# Shaping a minibinder against glycerol-3-phosphate dehydrogenase

The target is glycerol-3-phosphate dehydrogenase from Gammaproteobacteria, possibly a single domain of it: MQLGGAVKNVIAIGAGMSDGIGFGANARTALITRGLAEMSRLGAALGADPATFMGMAGLGDLVLTCTDNQSRNRRFGMMLGQGMDVQSAQEKIGQVVEGYRNTKEVRELAHRFGVEMPITEEIYQVLYCGKNAREAALTLLGRARKDERSSH

The starting design is a 90-residue minibinder: EDILEKLGFKLKKDDGKLVLIAEGYIYYRGKEYEIKVKIRKINDDNYALKITVYDFKDNDEVEIEVDDLPSEDGQDIIKFLRAIYKSYNQ

Folding the sequences together gives this model.
């Protein structure tokens, strides 16, 4: 149960970063939907009871959290996307941002079980390895062009 | 405060393409919402995914939709949604 919430928190940071950079609703939507796939893969790899791990509540919670400005994780991501460094963003929020710790925890599990979680990995690089938030977001969205249709 | 959901699943296969329509109710910050998920294969490379979270009491809605979800991601989501359905019906 807590693990599904942990992945949700990580994706919320990513959604906030995308918005903070100014990429718009299409980029946020791509991160949310790909984040759902990451959540699904991890749950399956762990053999977790789907109703306990995620369920429809987890799906809904992911969408609502990633679009709700009251979410600390989303606000944290937004500050990073706007150019604030990790330490300064944590201090400005002033309360525990669960997604910070969750990112490391989920990444460790993903590596242990051989699960591909690209969003989690890029967020980890920003939070723990000094990667620039804009660079990470562009890496995640480089194949998901949103400003023009691929047909034209 | 854990959110417990009641699920109605409608699994549909249209001409060899997988279409899953799942719906249920969730609680978020003390309010009840209706969630609907529709996922469908578009072609060998992409799936369409639509998630609607609707507050029918206040007539508010959050909707996300993509038509470029990579097929690997779409397949993983479908497998997990089907597993949720089976878990609820056992």
């Amino acid at each position: 149960m807590q693990l599904g919430g942990a992945v949700k928190n990580v994706i919320a940071i990513g959604a906030g970063m995308s918005d903070g950079i100014g990429f718009g609703a299409n980029a946020r939507t791509a991160l949310i939907t790909r984040g759902l796939a990451e959540m699904s893969r991890l749950g399956a790899a762990l053999g977790a009871d789907p109703a306990t791990f995620m369920g429809m509540a987890g799906l809904g919670d992911l969408v609502l959290t990633c679009t709700d400005n009251q979410s600390r994780n989303r606000r944290f991501g937004m500050m990073l996307g706007q150019g604030m460094d990790v330490q300064s963003a944590q201090e400005k929020i002033g309360q525990v941002v669960e997604g910070y710790r969750n990112t490391k925890e989920v990444r460790e599990l993903a590596h242990r079980f051989g699960v591909e979680m690209p969003i989690t990995e890029e967020i980890y690089q920003v939070l723990y390895c000094g990667k620039n938030a804009r660079e990470a977001a562009l890496t995640l969205l480089g194949r998901a062009r949103k400003d023009e249709r691929s047909s034209h | 405060e854990d959110i417990l959901e009641k699920l109605g699943f409608k699994l549909k296969k249209d001409d060899g393409k997988l279409v899953l329509i799942a719906e249920g109710y969730i609680y978020y910050r003390g309010k009840e919402y209706e969630i609907k998920v529709k996922i469908r294969k578009i072609n060998d490379d992409n799936y369409a995914l639509k998630i609607t979270v609707y507050d029918f009491k206040d007539n508010d809605e959050v909707e996300i939709e993509v038509d470029d979800l990579p097929s690997e991601d779409g397949q993983d989501i479908i497998k997990f949604l089907r597993a949720i359905y089976k878990s609820y019906n056992q």

The site is mostly helical. The binder's β-sheet covers a largely nonpolar stretch of the target that includes Thr33, Met56, Leu59, Val63 and Leu64, while the binder's helix runs from target Ala37 to the region around Pro50. Charged target residues line the rim, with Arg41 by the helix and Asp61 and Asp68 by the sheet.

Nothing here has been assayed: the structures and all effects on binding are a model's predictions. Each trial modifies the running best, initially the starting design.

## The rim of the sheet and the ends of the helix

Trial 1 combines R29Y and Y88W. Binder Arg29 forms a salt bridge with target Asp68 and touches Gln70, while binder Tyr88 rests against target Ala51. Predicted affinity decreases. The new tyrosine hydrogen-bonds to the Gln70 backbone but cannot replace the charge pair, and the tryptophan finds no steady partner. Either loss could be responsible.

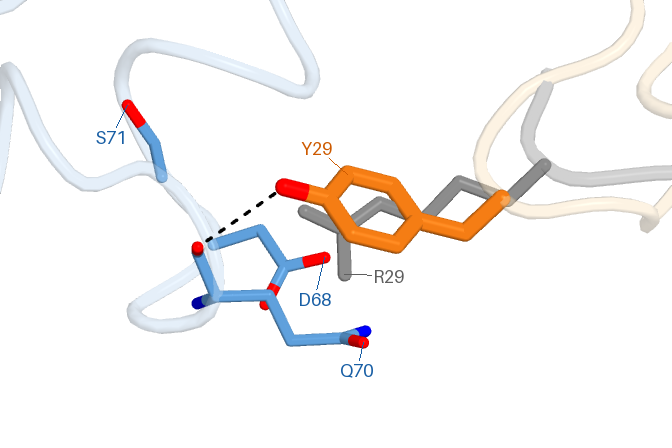
R29Y is shown near target Asp68, Gln70 and Ser71, with the old side chain gray, the new one orange and the target's residues blue. These views use one predicted model apiece and draw its polar contacts as dashes; some don't hold up in repeat predictions, and the text doesn't count them.

Trial 2 makes the replacement E5H in a binder loop, where Glu5 has no lasting contact with the target. The predicted effect is neutral. Histidine makes none either, which probably explains the indifference.

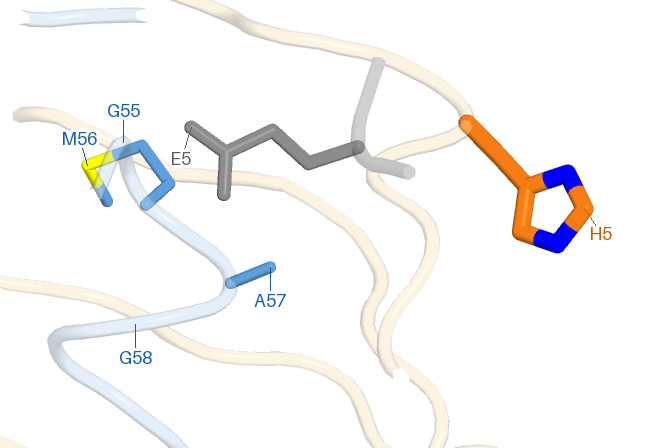
E5H is shown with target Gly55, Met56, Ala57 and Gly58.

Trial 3 pairs I26F with L69Y. Binder Ile26, on the second strand, lies against target Ala57 and Gly60, and the binder's loop residue Leu69 meets target Thr33. The predicted effect is negative. The phenylalanine keeps its neighbours and adds target Leu64, but the tyrosine leaves Thr33, as does binder Val66, and binder Asp73 loses its salt bridge to target Arg41. Those losses may outweigh the gain, though neither replacement is tested alone.

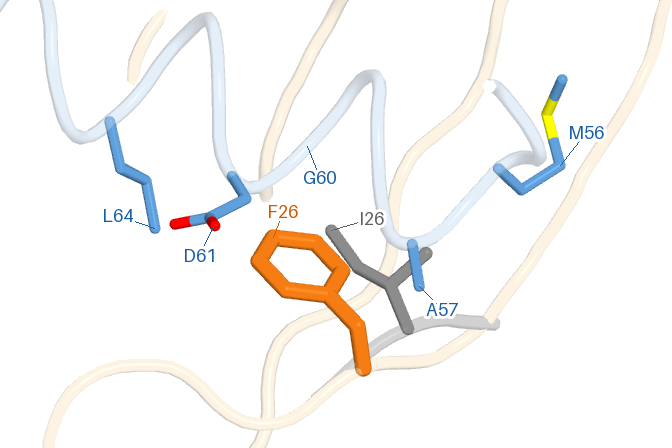
I26F is shown with target Met56, Ala57, Gly60, Asp61 and Leu64.

In trial 4, E5T changes the same free loop position, and A83L enlarges a helix residue that touches target Pro50. Predicted affinity stays about level. The leucine reaches target Ala44 and Ala48, while binder Phe80 and Ile84 both come off Pro50, so the helix seems to trade one set of contacts for another.

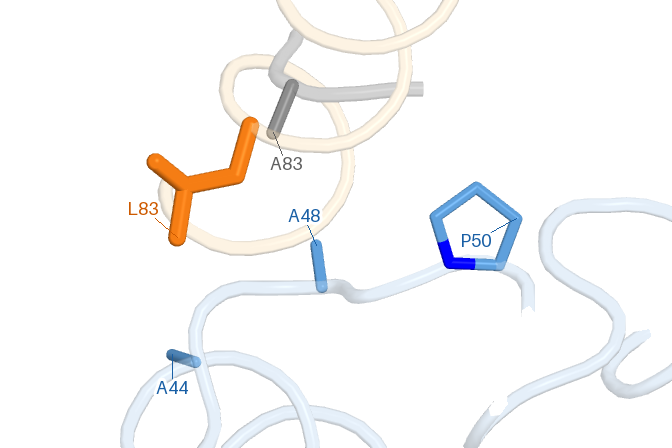
A83L is shown with target Ala44, Ala48 and Pro50.

Trial 5 reverses a charge with E72K, at a helix position without a steady target partner. There is essentially no predicted change. The lysine does form a salt bridge with target Glu116, but a peripheral ion pair may barely repay the cost of shedding water.

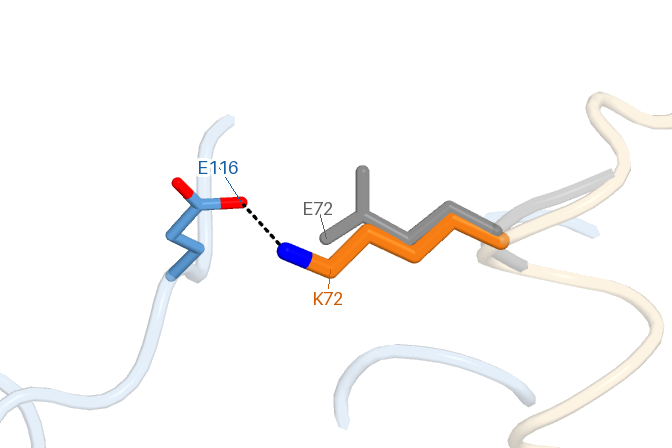
E72K is shown with target Glu116.

Trial 6 introduces Y33W on the third strand, where binder Tyr33 leans on target Leu64. The predicted effect is neutral. Tryptophan meets the same leucine and nothing new, so its extra surface apparently goes unused.

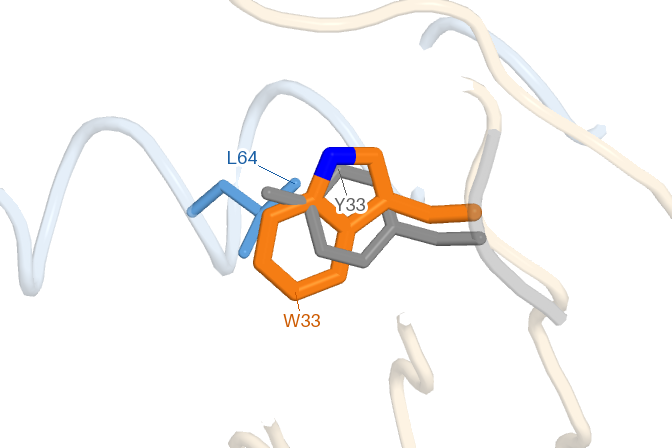
Y33W is shown with target Leu64.

Trial 7 combines L69R and A83T, at binder positions touching target Thr33 and Pro50 respectively. Predicted affinity decreases sharply. The variant cannot be placed reliably on the target, so there are no new contacts to interpret. Putting polar groups into two nonpolar contacts is a plausible cause. The starting design remains the running best.

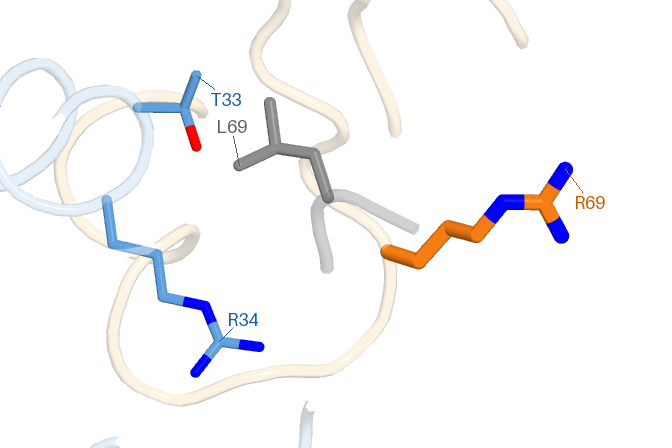
L69R is shown with target Thr33 and Arg34, with the variant superimposed on the earlier design's pose.

## The face of the sheet and the middle of the helix

Trial 8 makes Y28R and L49I. Binder Tyr28 lies against target Asp61 and Leu64 and hydrogen-bonds to Asp68, while binder Leu49, on the fourth strand, touches target Thr33. Predicted affinity increases, and both replacements enter the running best. The arginine forms a salt bridge with Asp61 and the isoleucine stays on Thr33, although binder Arg29 loses its bridge to Asp68. Pairing Asp61 with a positive charge is the likelier benefit, but the two changes are not separated.

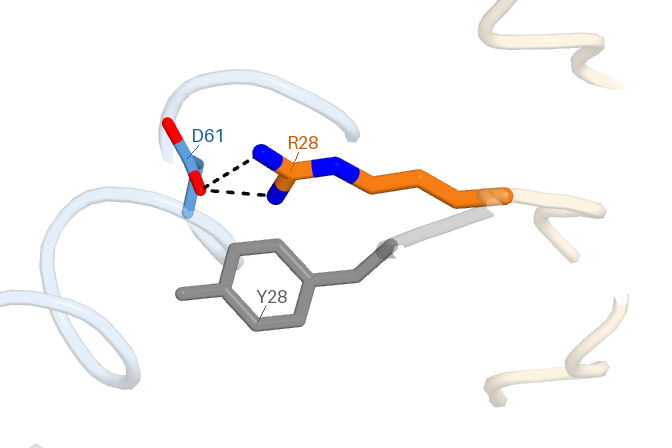
Y28R is shown with target Asp61, with the old binder superimposed on the new pose.

Trial 9 tests I77F alone, where the binder's helix meets target Leu36 and Ala37. The predicted effect is strongly negative. The ring keeps Leu36 and exchanges Ala37 for target Leu59, which loses its contacts with binder Val37 and Ile51. Phenylalanine is probably too bulky here and competes with the binder's own sheet for that leucine.

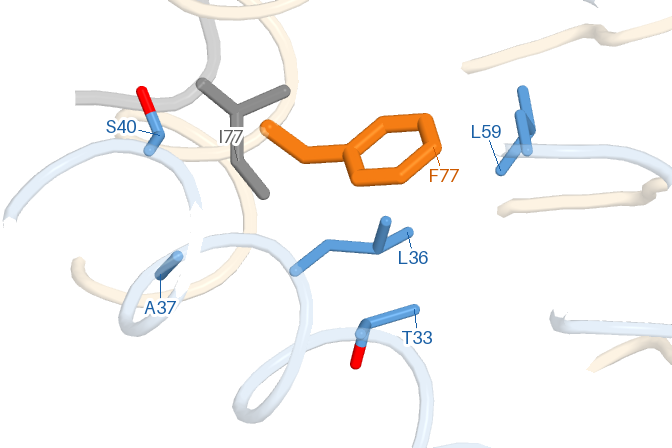
I77F is shown with target Thr33, Leu36, Ala37, Ser40 and Leu59.

Trial 10 joins I26M and I64V. Binder Ile26 now touches only target Ala57, and binder Ile64, on the fifth strand, sits among target Thr29, Ile32 and Val63. The predicted effect is positive, and both are carried forward. The valine keeps the same neighbours, while the methionine extends over target Ala57, Gly60 and Leu64. Binder Arg28 also gains Leu64, and binder Arg29 recovers its bridge to target Asp68. A flexible chain and a smaller one may together let the sheet settle closer.

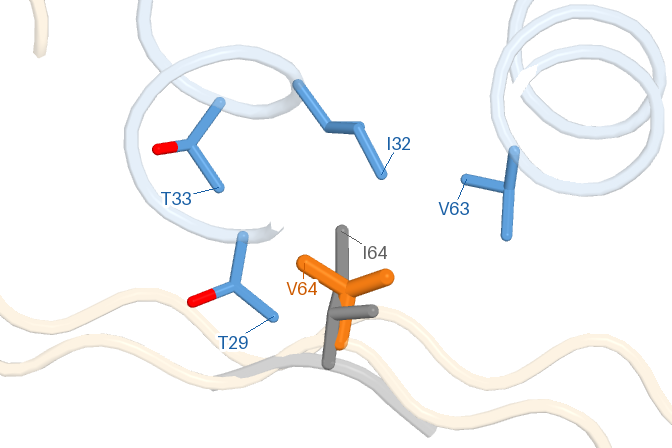
I64V is shown with target Thr29, Ile32, Thr33 and Val63.

Trial 11 is I84L, at a helix position facing target Pro50 and Gly55. Predicted affinity increases, making this the running best. The leucine keeps both and adds target Ala51 and Met56, and binder Tyr88 gains a hydrogen bond to the Met56 backbone. The side chain is no larger, so the gain likely comes from shape, perhaps helped by leucine's greater preference for helices.

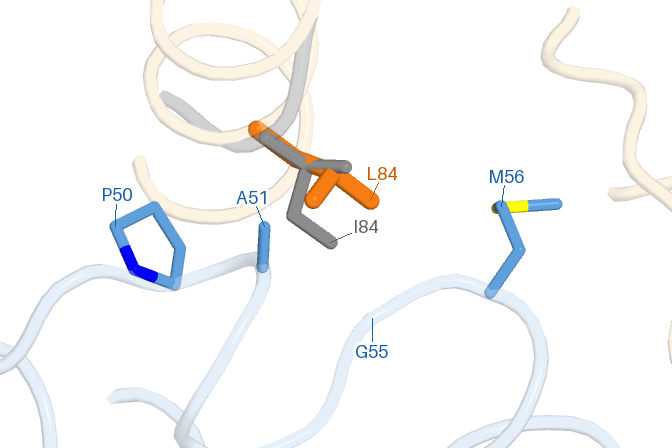
I84L is shown with target Pro50, Ala51, Gly55 and Met56.

## The polar borders and the fifth strand

Trial 12 combines D76A and S87Y. Binder Asp76 pairs with target Arg41, and binder Ser87 hydrogen-bonds to target Asp49 and touches Pro50. Predicted affinity is about unchanged, and neither is kept. The alanine only grazes the target, while the tyrosine spreads over target Asp49, Pro50 and Ala51. The added surface may offset the lost polar bonds, or those bonds may contribute little.

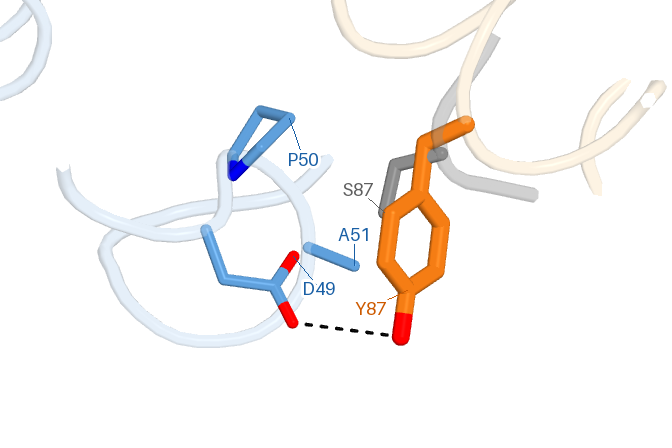
S87Y is shown with target Asp49, Pro50 and Ala51.

In trial 13, V66T alters a fifth-strand residue lying on target Thr29 and Thr33. The predicted effect is neutral, so valine stays. Threonine holds both contacts, presumably because it has nearly the same branched shape.

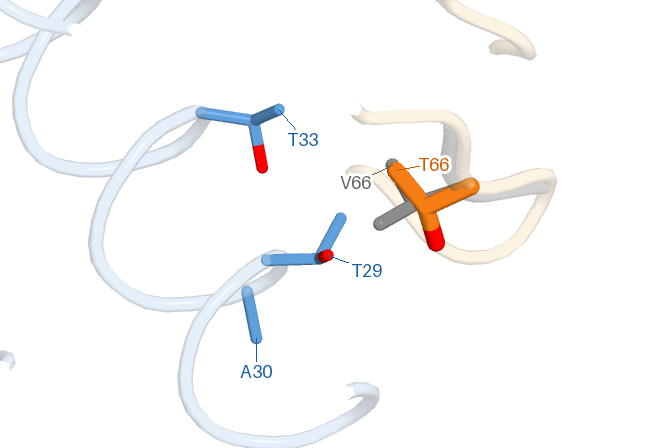
V66T is shown with target Thr29, Ala30 and Thr33.

Trial 14 pairs M26N with D76L. In the running best, binder Met26 covers target Ala57, Gly60, Asp61 and Leu64, and binder Asp76 bridges to target Arg41. Predicted affinity decreases greatly. The asparagine has no stable contact, and binder Arg28 and Arg29 both lose their salt bridges. The leucine still touches Arg41, without the charge pair. Since trial 12 tolerates losing that aspartate, the short, polar asparagine is the stronger suspect, though this is unproven.

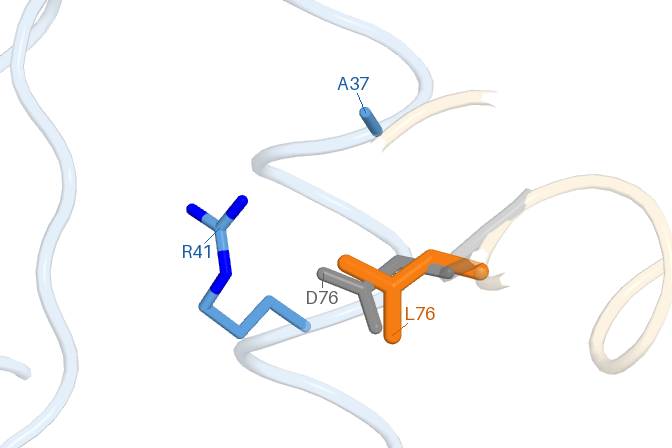
D76L is shown with target Ala37 and Arg41.

Trial 15 makes D73N and Y88L. Binder Asp73 touches target Ala37 and pairs with Arg41, while binder Tyr88 meets target Ala51 and the Met56 backbone. The predicted effect is large and negative. The asparagine merely brushes target Arg34, and the leucine has no steady partner. The helix appears to lose an anchor at each end, and their shares of the cost are unknown.

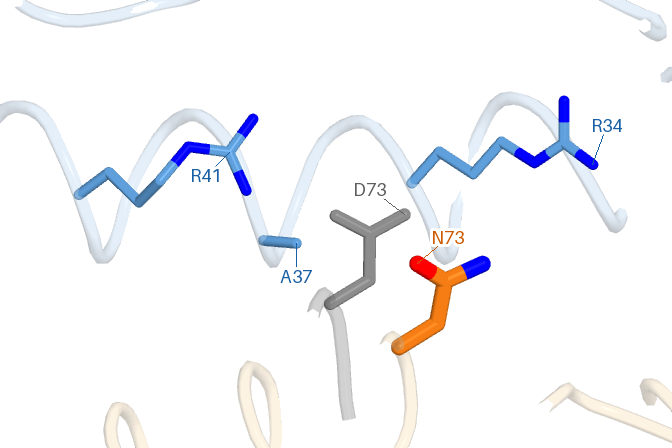
D73N is shown with target Arg34, Ala37 and Arg41.

Trial 16 combines R28Q and V66D. Binder Arg28 pairs with target Asp61, touches Leu64 and hydrogen-bonds to Thr65, while binder Val66 lies on target Thr29 and Thr33. Predicted affinity decreases. The new aspartate hydrogen-bonds to Thr33 and bridges to target Arg34, but the glutamine holds nothing steadily, binder Met26 loses part of its footprint, and binder Arg29 loses its salt bridge. The new polar bonds seem insufficient to cover the losses around the second strand.

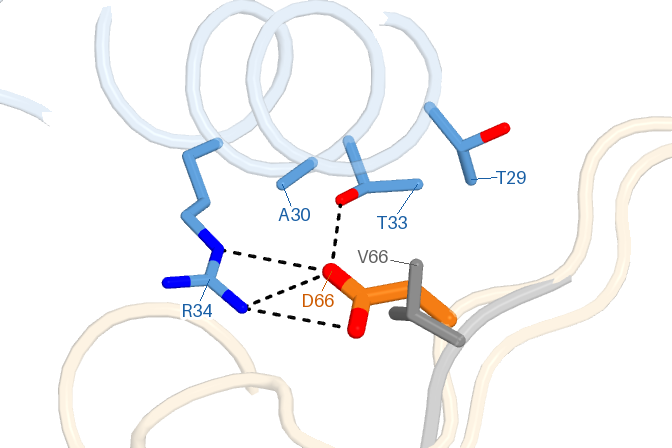
V66D is shown with target Thr29, Ala30, Thr33 and Arg34.

## The whole interface

The best design comes from trial 11 and carries I26M, Y28R, L49I, I64V and I84L. Its predicted affinity is far higher than that of the starting design, and its interface is modelled with confidence.

Its sequence is: EDILEKLGFKLKKDDGKLVLIAEGYMYRRGKEYEIKVKIRKINDDNYAIKITVYDFKDNDEVEVEVDDLPSEDGQDIIKFLRALYKSYNQ

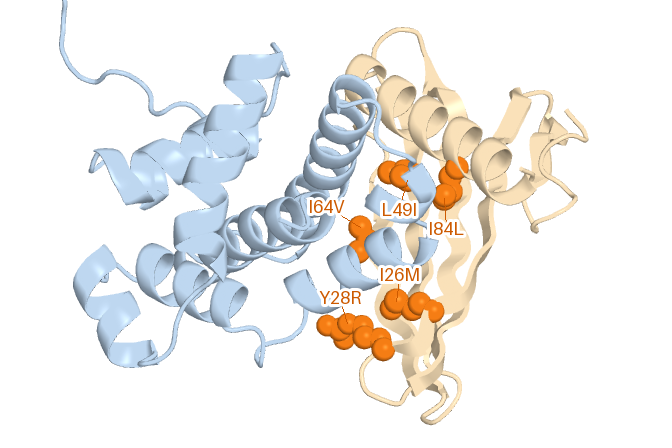
The final complex is shown with the target pale blue, the binder pale orange and the side chains that differ from the start as orange spheres.

On the binder's sheet, the predictions favor a flexible nonpolar residue at 26, over target Ala57 and Gly60, and compact branched residues at 49, 64 and 66, along the target helix bearing Thr33. They also favor arginines at binder 28 and 29, facing target Asp61 and Asp68. Most of these preferences rest on paired replacements.

On the binder's helix, single replacements give the clearest guidance: leucine over isoleucine at 84, and isoleucine over phenylalanine at 77. Less directly, the predictions favor keeping an acid at 73 for target Arg41, tyrosine at 88, and leucine at 69 in the preceding loop.

The changes to avoid are aromatic bulk at binder 77 and, more tentatively, a short polar residue at 26 or a large or charged one at 69. A new contact at the rim is not enough to raise predicted affinity. The favored designs fit the nonpolar centre closely and match the charges immediately beside it.